Q: An arginine projects from a helix beside the exposed sheet of our target, a bacterial ribonuclease P protein component.
The target sequence is: MIAKKHRFYGQGGIRYINRKGSTVRGSLFTVRYVPNKRPASYRAAVVVSKKVTKSAPKRNRIRRRLYELMRTEMGARVLGYDIVIIVFSDKLATMPPQELKAHLSEVLAQVGATS
The helical minibinder starts as: QEEEEEEDEEFAELLIDALIEETGADIADEEGFEELLEFFADILEDLRHQFSEKEYEEFADAFFERLQRYRERARRRRQ

Modelled complex:
């Protein structure tokens, strides 16, 4: 009781103390990022948990679509950063390509703005 | 070389923080930790397809080392 009370009413505080990087929140996914020391490169990880959808093919499709956009079009916007894209909507699996691109572009444009 | 290792650790921390924050899992709790491991397995499999074998091995080493530190810290605060 005492340890839990003192330790975990600061649960946000624990996360606050341990948090690295910055966050941009979008409507269908969030991006967290940290600067790297390679101004001509980036790294990206895409997270789609089972609570987004139980369908593994759908989760793979979301990841593939986002990684492809990063590789071909959007990576240049995040050079100098390592990023994590956290998905919370399965709409990204079937959304028209232009709409997906617009969502990703809008969020990535904010990377680095709050540093 | 030391800068690359630091970058891998920072990227690993970013990933771990994001997953704990988004899932709400208690990494000190055995069930919470197992839930996080399932998420991490999916992510690491994706990274295996993006990195060279050497890059992946170095990142995975940094990732699991960092994850253990997170868990040890969380368990100490729980005690």
């Amino acid at each position: 009781m005492i340890a839990k009370k003192h330790r975990f009413y600061g649960q946000g505080g624990i996360r606050y103390i341990n948090r690295k990087g910055s966050t941009v929140r979008g409507s269908l996914f969030t991006v967290r990022y940290v600067p790297n020391k390679r101004p001509a490169s980036y790294r990206a990880a895409v997270v789609v948990s089972k609570k987004v959808t139980k369908s593994a093919p759908k989760r793979n499709r979301i990841r593939r679509r986002l990684y492809e956009l990063m590789r071909t079009e959007m990576g240049a916007r995040v050079l100098g950063y390592d990023i994590v894209i956290i998905v919370f909507s399965d709409k990204l699996a079937t959304m028209p390509p232009q709409e997906l691109k617009a969502h990703l572009s809008e969020v990535l444009a904010q990377v680095g703005a709050t540093s | 070389q030391e800068e690359e290792e630091e970058e891998d650790e920072e990227f690993a921390e970013l990933l771990i923080d994001a997953l704990i924050e988004e899932t709400g899992a208690d990494i000190a709790d055995e069930e919470g930790f197992e839930e996080l491991l399932e998420f991490f397995a999916d992510i690491l499999e994706d990274l295996r397809h993006q990195f060279s074998e050497k890059e992946y091995e170095e990142f995975a080493d940094a990732f699991f080392e960092r994850l253990q530190r997170y868990r040890e810290r969380a368990r100490r605060r729980r005690q």
What are we comparing?

A: Each step mutates the best binder so far, the parent. The structures and binding effects are all computed, and only experiments could confirm them.

Q: Comment on whether F11W with L14W favours or disfavours binding.

A: The pair is predicted to disfavour it. Both sit in the binder's first helix. W14 keeps leucine's contacts with target R32, Y33, V34, I83 and V84, while W11 holds target R43 and D82 but loses A44. The binder shifts, perhaps to accommodate the larger rings.

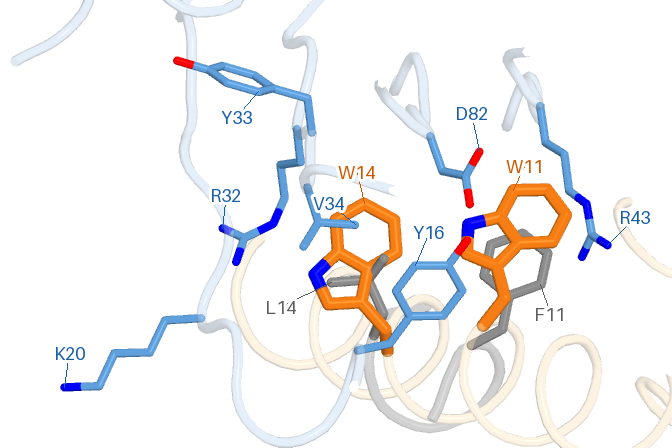
F11W and L14W near target V34, R43 and D82, with the old binder overlaid on the new pose, old side chains gray, new ones orange and target residues blue. Only one of the repeated predictions is pictured each time, with dashes for its possible hydrogen bonds; the text counts only contacts that most of the models share.

Q: Tell me whether D8T affects binding.

A: It seems to: predicted binding improves, and this becomes the parent. In the first helix, a salt bridge to target R43 becomes a hydrogen bond. Elsewhere, binder E55 pairs with target R38 and binder Y70 meets target I17, which may outweigh the contacts lost.

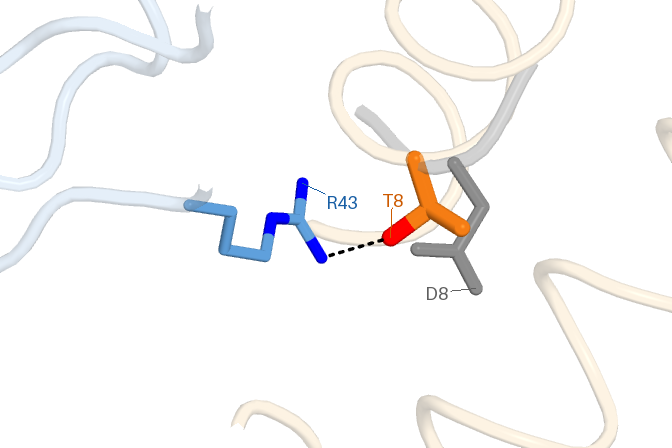
D8T beside target R43.

Q: Is the D46S variant a stronger binder than the parent?

A: No, it is predicted to be far weaker. This second-helix aspartate forms a salt bridge with target R63, that projecting arginine. Serine keeps the contacts with target Y67 but has no charge for R63, a likely cost in this parent. Binder Y70 also leaves target I17.

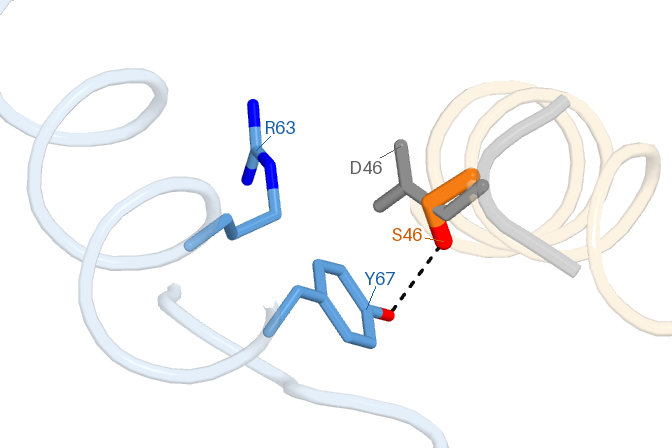
D46S with target R63 and Y67.

Q: Do D17Y and I43D favour binding?

A: They strongly disfavour it in the model. Both originals only graze the target. Now the tyrosine lies against target I14, I17, N18 and R32, and the aspartate pairs with R63. But the binder shifts, and its E21 loses target R32. Placing a charge near the nonpolar target A45 and V47 may also be costly.

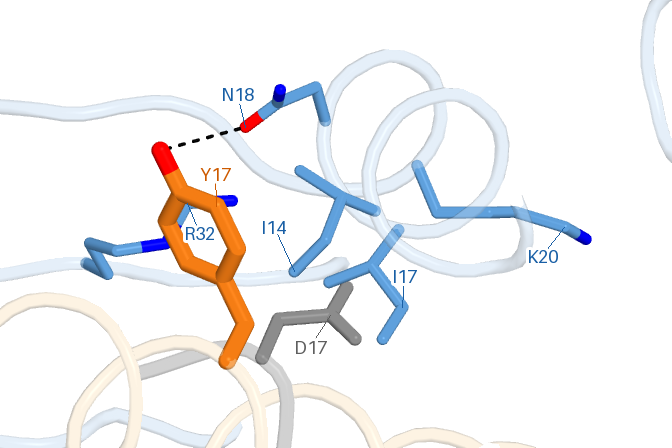
D17Y among target I14, I17, N18 and R32.

Q: Do T8Q, E22M and R73T affect binding?

A: Apparently: predicted binding weakens. Glutamine keeps the hydrogen bond to target R43, and methionine extends glutamate's contact with target I86 to V47, V48 and S49. However, the third helix loses its hold on target Y16 and I17, which might offset the added packing.

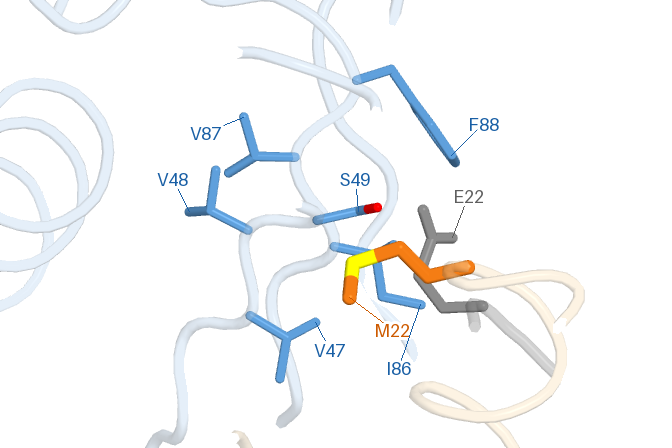
E22M near target V47, V48, S49 and I86.

Q: Is the variant with E55Q and Y70T stronger?

A: No, weaker by prediction. Both lie in the third helix. Neutral glutamine gives up the salt bridge to target R38, small threonine no longer reaches target I17, and the binder shifts. Either loss could be responsible.

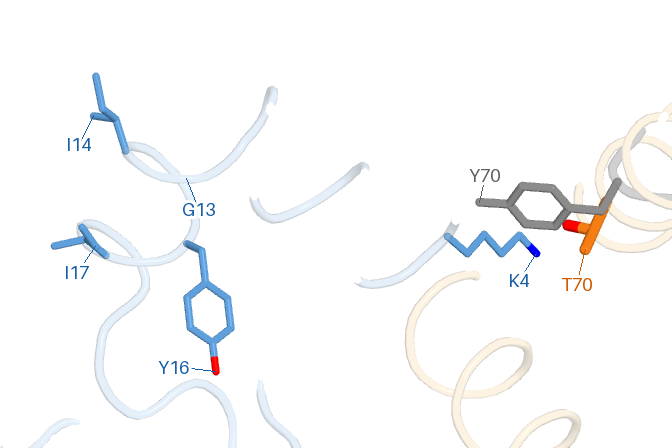
Y70T near target Y16 and I17.

Q: Comment on L15I, I20F and E55W together.

A: They are predicted to disfavour binding heavily, and the model cannot place the binder reliably. In the parent, L15 rests on target V84, E55 pairs with target R38, and I20 has no lasting contact. Isoleucine's branching or the added aromatic bulk might disturb the fit.

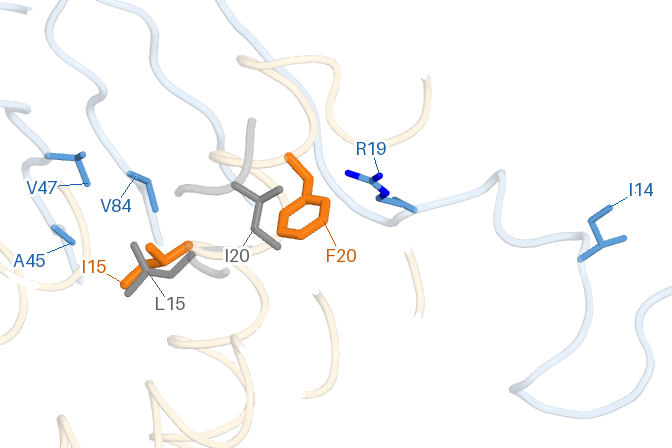
L15I and I20F with target V47, V84 and their neighbours.

Q: Tell me whether F11W, L14D and G24Y affect binding.

A: They seem to: predicted binding falls sharply, with no dependable pose. G24 is a loop residue without steady target contact, whereas F11 and L14 cover the sheet. Burying aspartate against target V34 and V84 is a plausible penalty, though it is not isolated here.

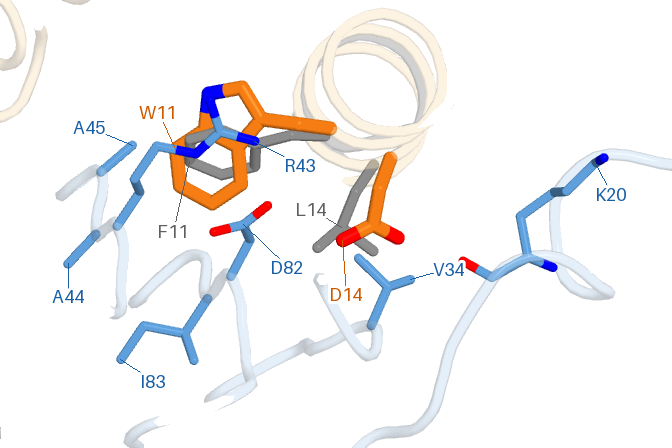
L14D and F11W, overlaid on the parent's pose, near target V34, R43 and D82.

Q: Is the L36I, F39E and Y70R variant stronger?

A: Yes, it is predicted to be stronger and becomes the parent. In the second helix, position 36 stays out of contact, while 39 trades packing on target S49 for a light touch along V48 to K50. Position 70 releases target I17. As the binder shifts, its D42 pairs with target R63 and its E22 gains target V47 and K51. Extra acid may suit this basic surface, but the credit belongs to the set.

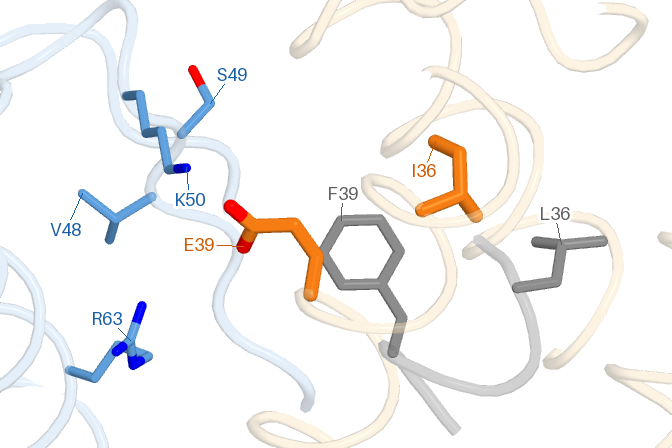
F39E and L36I with target V48, S49, K50 and R63.

Q: Do E10L and T23I favour or disfavour binding?

A: Neither, according to the prediction, so the parent stays. Position 10 loses its faint contact with target K20, V34 and P35, and position 23 still only skims target S49 and K51. These edge positions seem to offer little surface to bury.

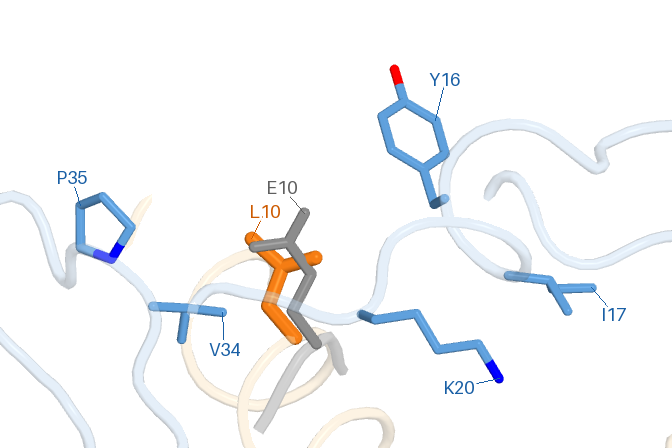
E10L near target K20, V34 and P35.

Q: Does L14E with E22D affect binding?

A: It seems to: modelled binding weakens greatly, and the binder's placement becomes uncertain. The parent's L14 covers target R32 to V34 and V84, and its E22 lies on V47 and I86. As with L14D, charge on a nonpolar patch is a likely problem, though the shorter residue at 22 may contribute.

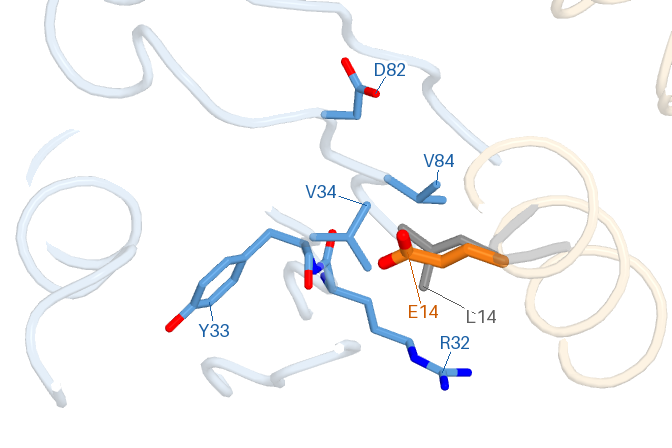
L14E, overlaid on the parent's pose, near target R32, V34 and V84.

Q: Is the E22Q and E39Y variant stronger?

A: No, the predictions are equivalent. Glutamine keeps target V47 and I86, adds S49 and F88, and hydrogen-bonds to the V87 backbone. Tyrosine settles on target S49 and bonds to the K50 backbone. These additions may merely compensate for removing negative charge.

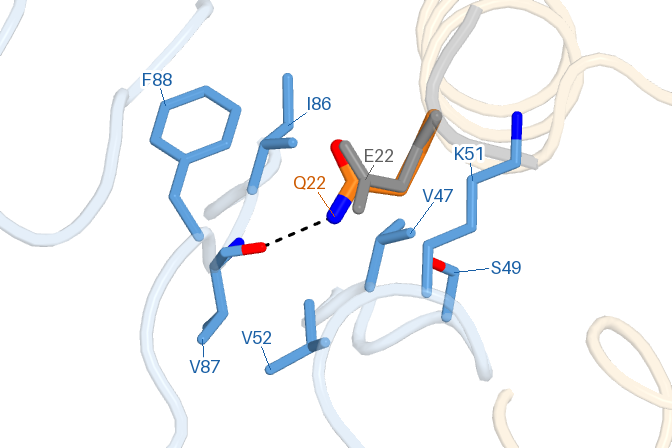
E22Q among target V47, S49, I86, V87 and F88.

Q: Comment on whether E65N favours binding.

A: It makes no predicted difference. Neither side chain at this third-helix position engages the target steadily.

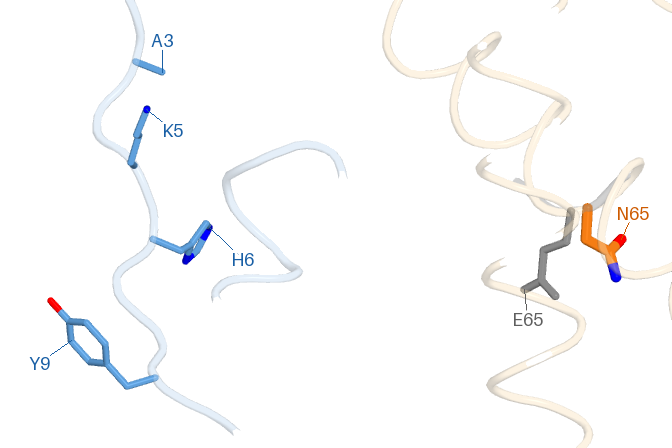
E65N with target K5, H6 and Y9.

Q: Tell me whether E3V, E5D and D17R affect binding.

A: They don't appear to in the model. Valine firms up a glancing contact with target K37, position 5 stays clear, and position 17 loses a marginal contact with target R32. These first-helix positions look peripheral.

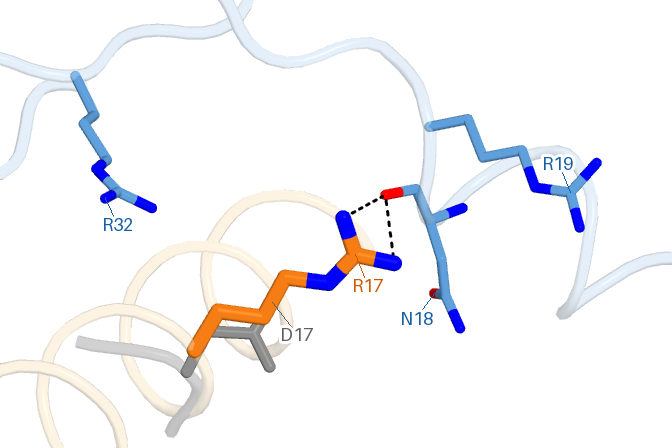
D17R near target N18, R19 and R32.

Q: Is the variant with E10D and G24D stronger?

A: No, it is expected to bind about equally. The shorter acid at 10 just brushes target V34, and the new loop aspartate brushes target K51. Neither forms a salt bridge.

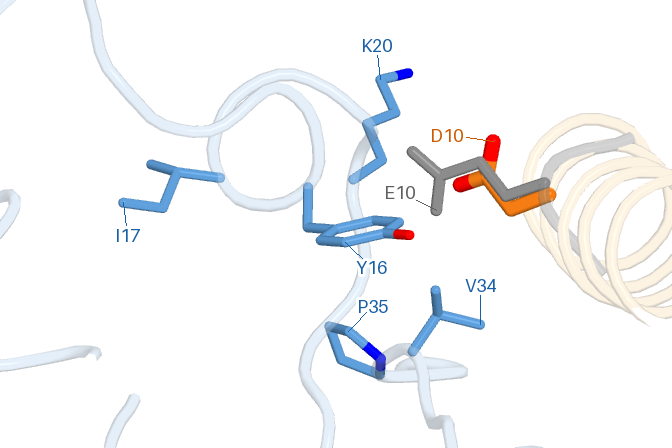
E10D near target K20, V34 and P35.

Q: Do E10A and E22A favour binding?

A: Yes, they are predicted to, and both are carried forward. Position 10 loses its slight contacts. Position 22 gives up target V47 and I86, and its backbone hydrogen bond moves from target K51 to S49. Binder A18 now packs against target V84. Alanine's small size and helical preference may let the first helix sit more snugly, though the mutations are not separated.

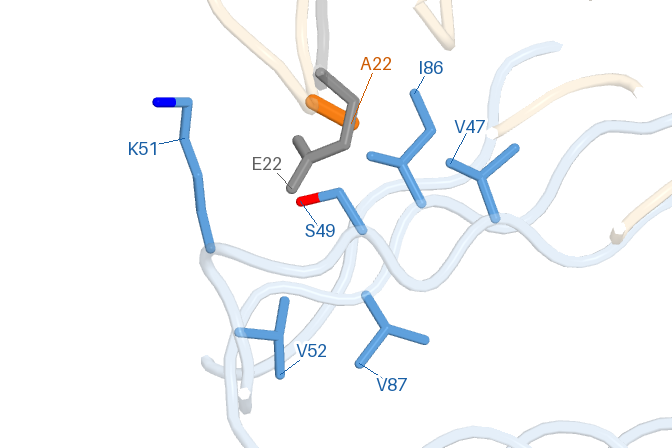
E22A near target V47, S49, K51 and I86.

Q: Do T8F, D46S and H49F affect binding?

A: Not appreciably in the prediction, so the parent stays. Neither phenylalanine engages the target steadily, and serine again keeps target Y67 but loses R63. Binder Q50 and E55 gain contacts with target R43, which may compensate. The large cost of D46S alone evidently depends on context.

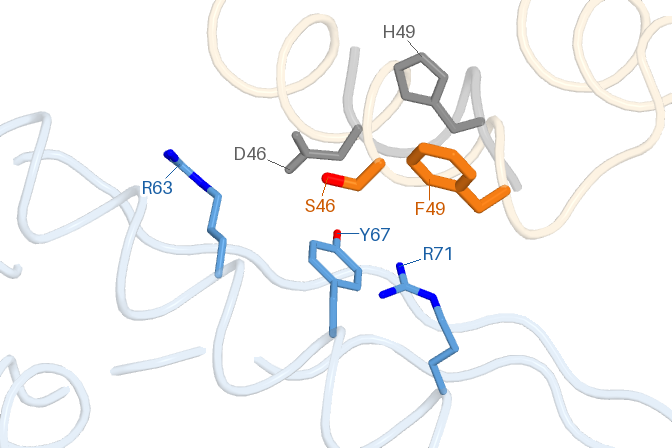
D46S and H49F near target R63, Y67 and R71.

Q: Which design comes out best?

A: The one carrying D8T, E10A, E22A, L36I, F39E and Y70R. It is predicted to bind far better than the start, with a confidently modelled interface.
Its sequence is: QEEEEEETEAFAELLIDALIEATGADIADEEGFEEILEEFADILEDLRHQFSEKEYEEFADAFFERLQRRRERARRRRQ

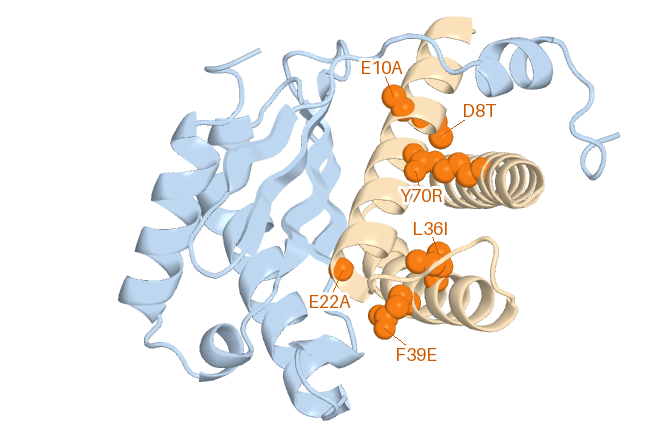
The final complex, with the target pale blue, the binder pale orange and side chains that differ from the start as orange spheres.

Q: What does this target want from a binder?

A: The predictions favour a nonpolar face against its sheet. Binder F11 lies on target R43, A44 and D82, L14 on R32 to V34, I83 and V84, and L15 and A18 on V84. Binder L19 and L47 cover target V47 and A45, while F51 rests on R43 and Q50 bonds to the A44 backbone.

Around that face they favour acids: binder E7 for target R38, E21 for R25 and R32, E38 for K50, and D46 for R63, although D46 can be spared in one combination. Threonine at 8 and alanines at 10 and 22 are also favoured.

The changes to avoid, judging from combined mutations, are acids at 14 or 43 and tryptophans at 11 and 14. Extra contacts at the rim do not by themselves predict stronger binding.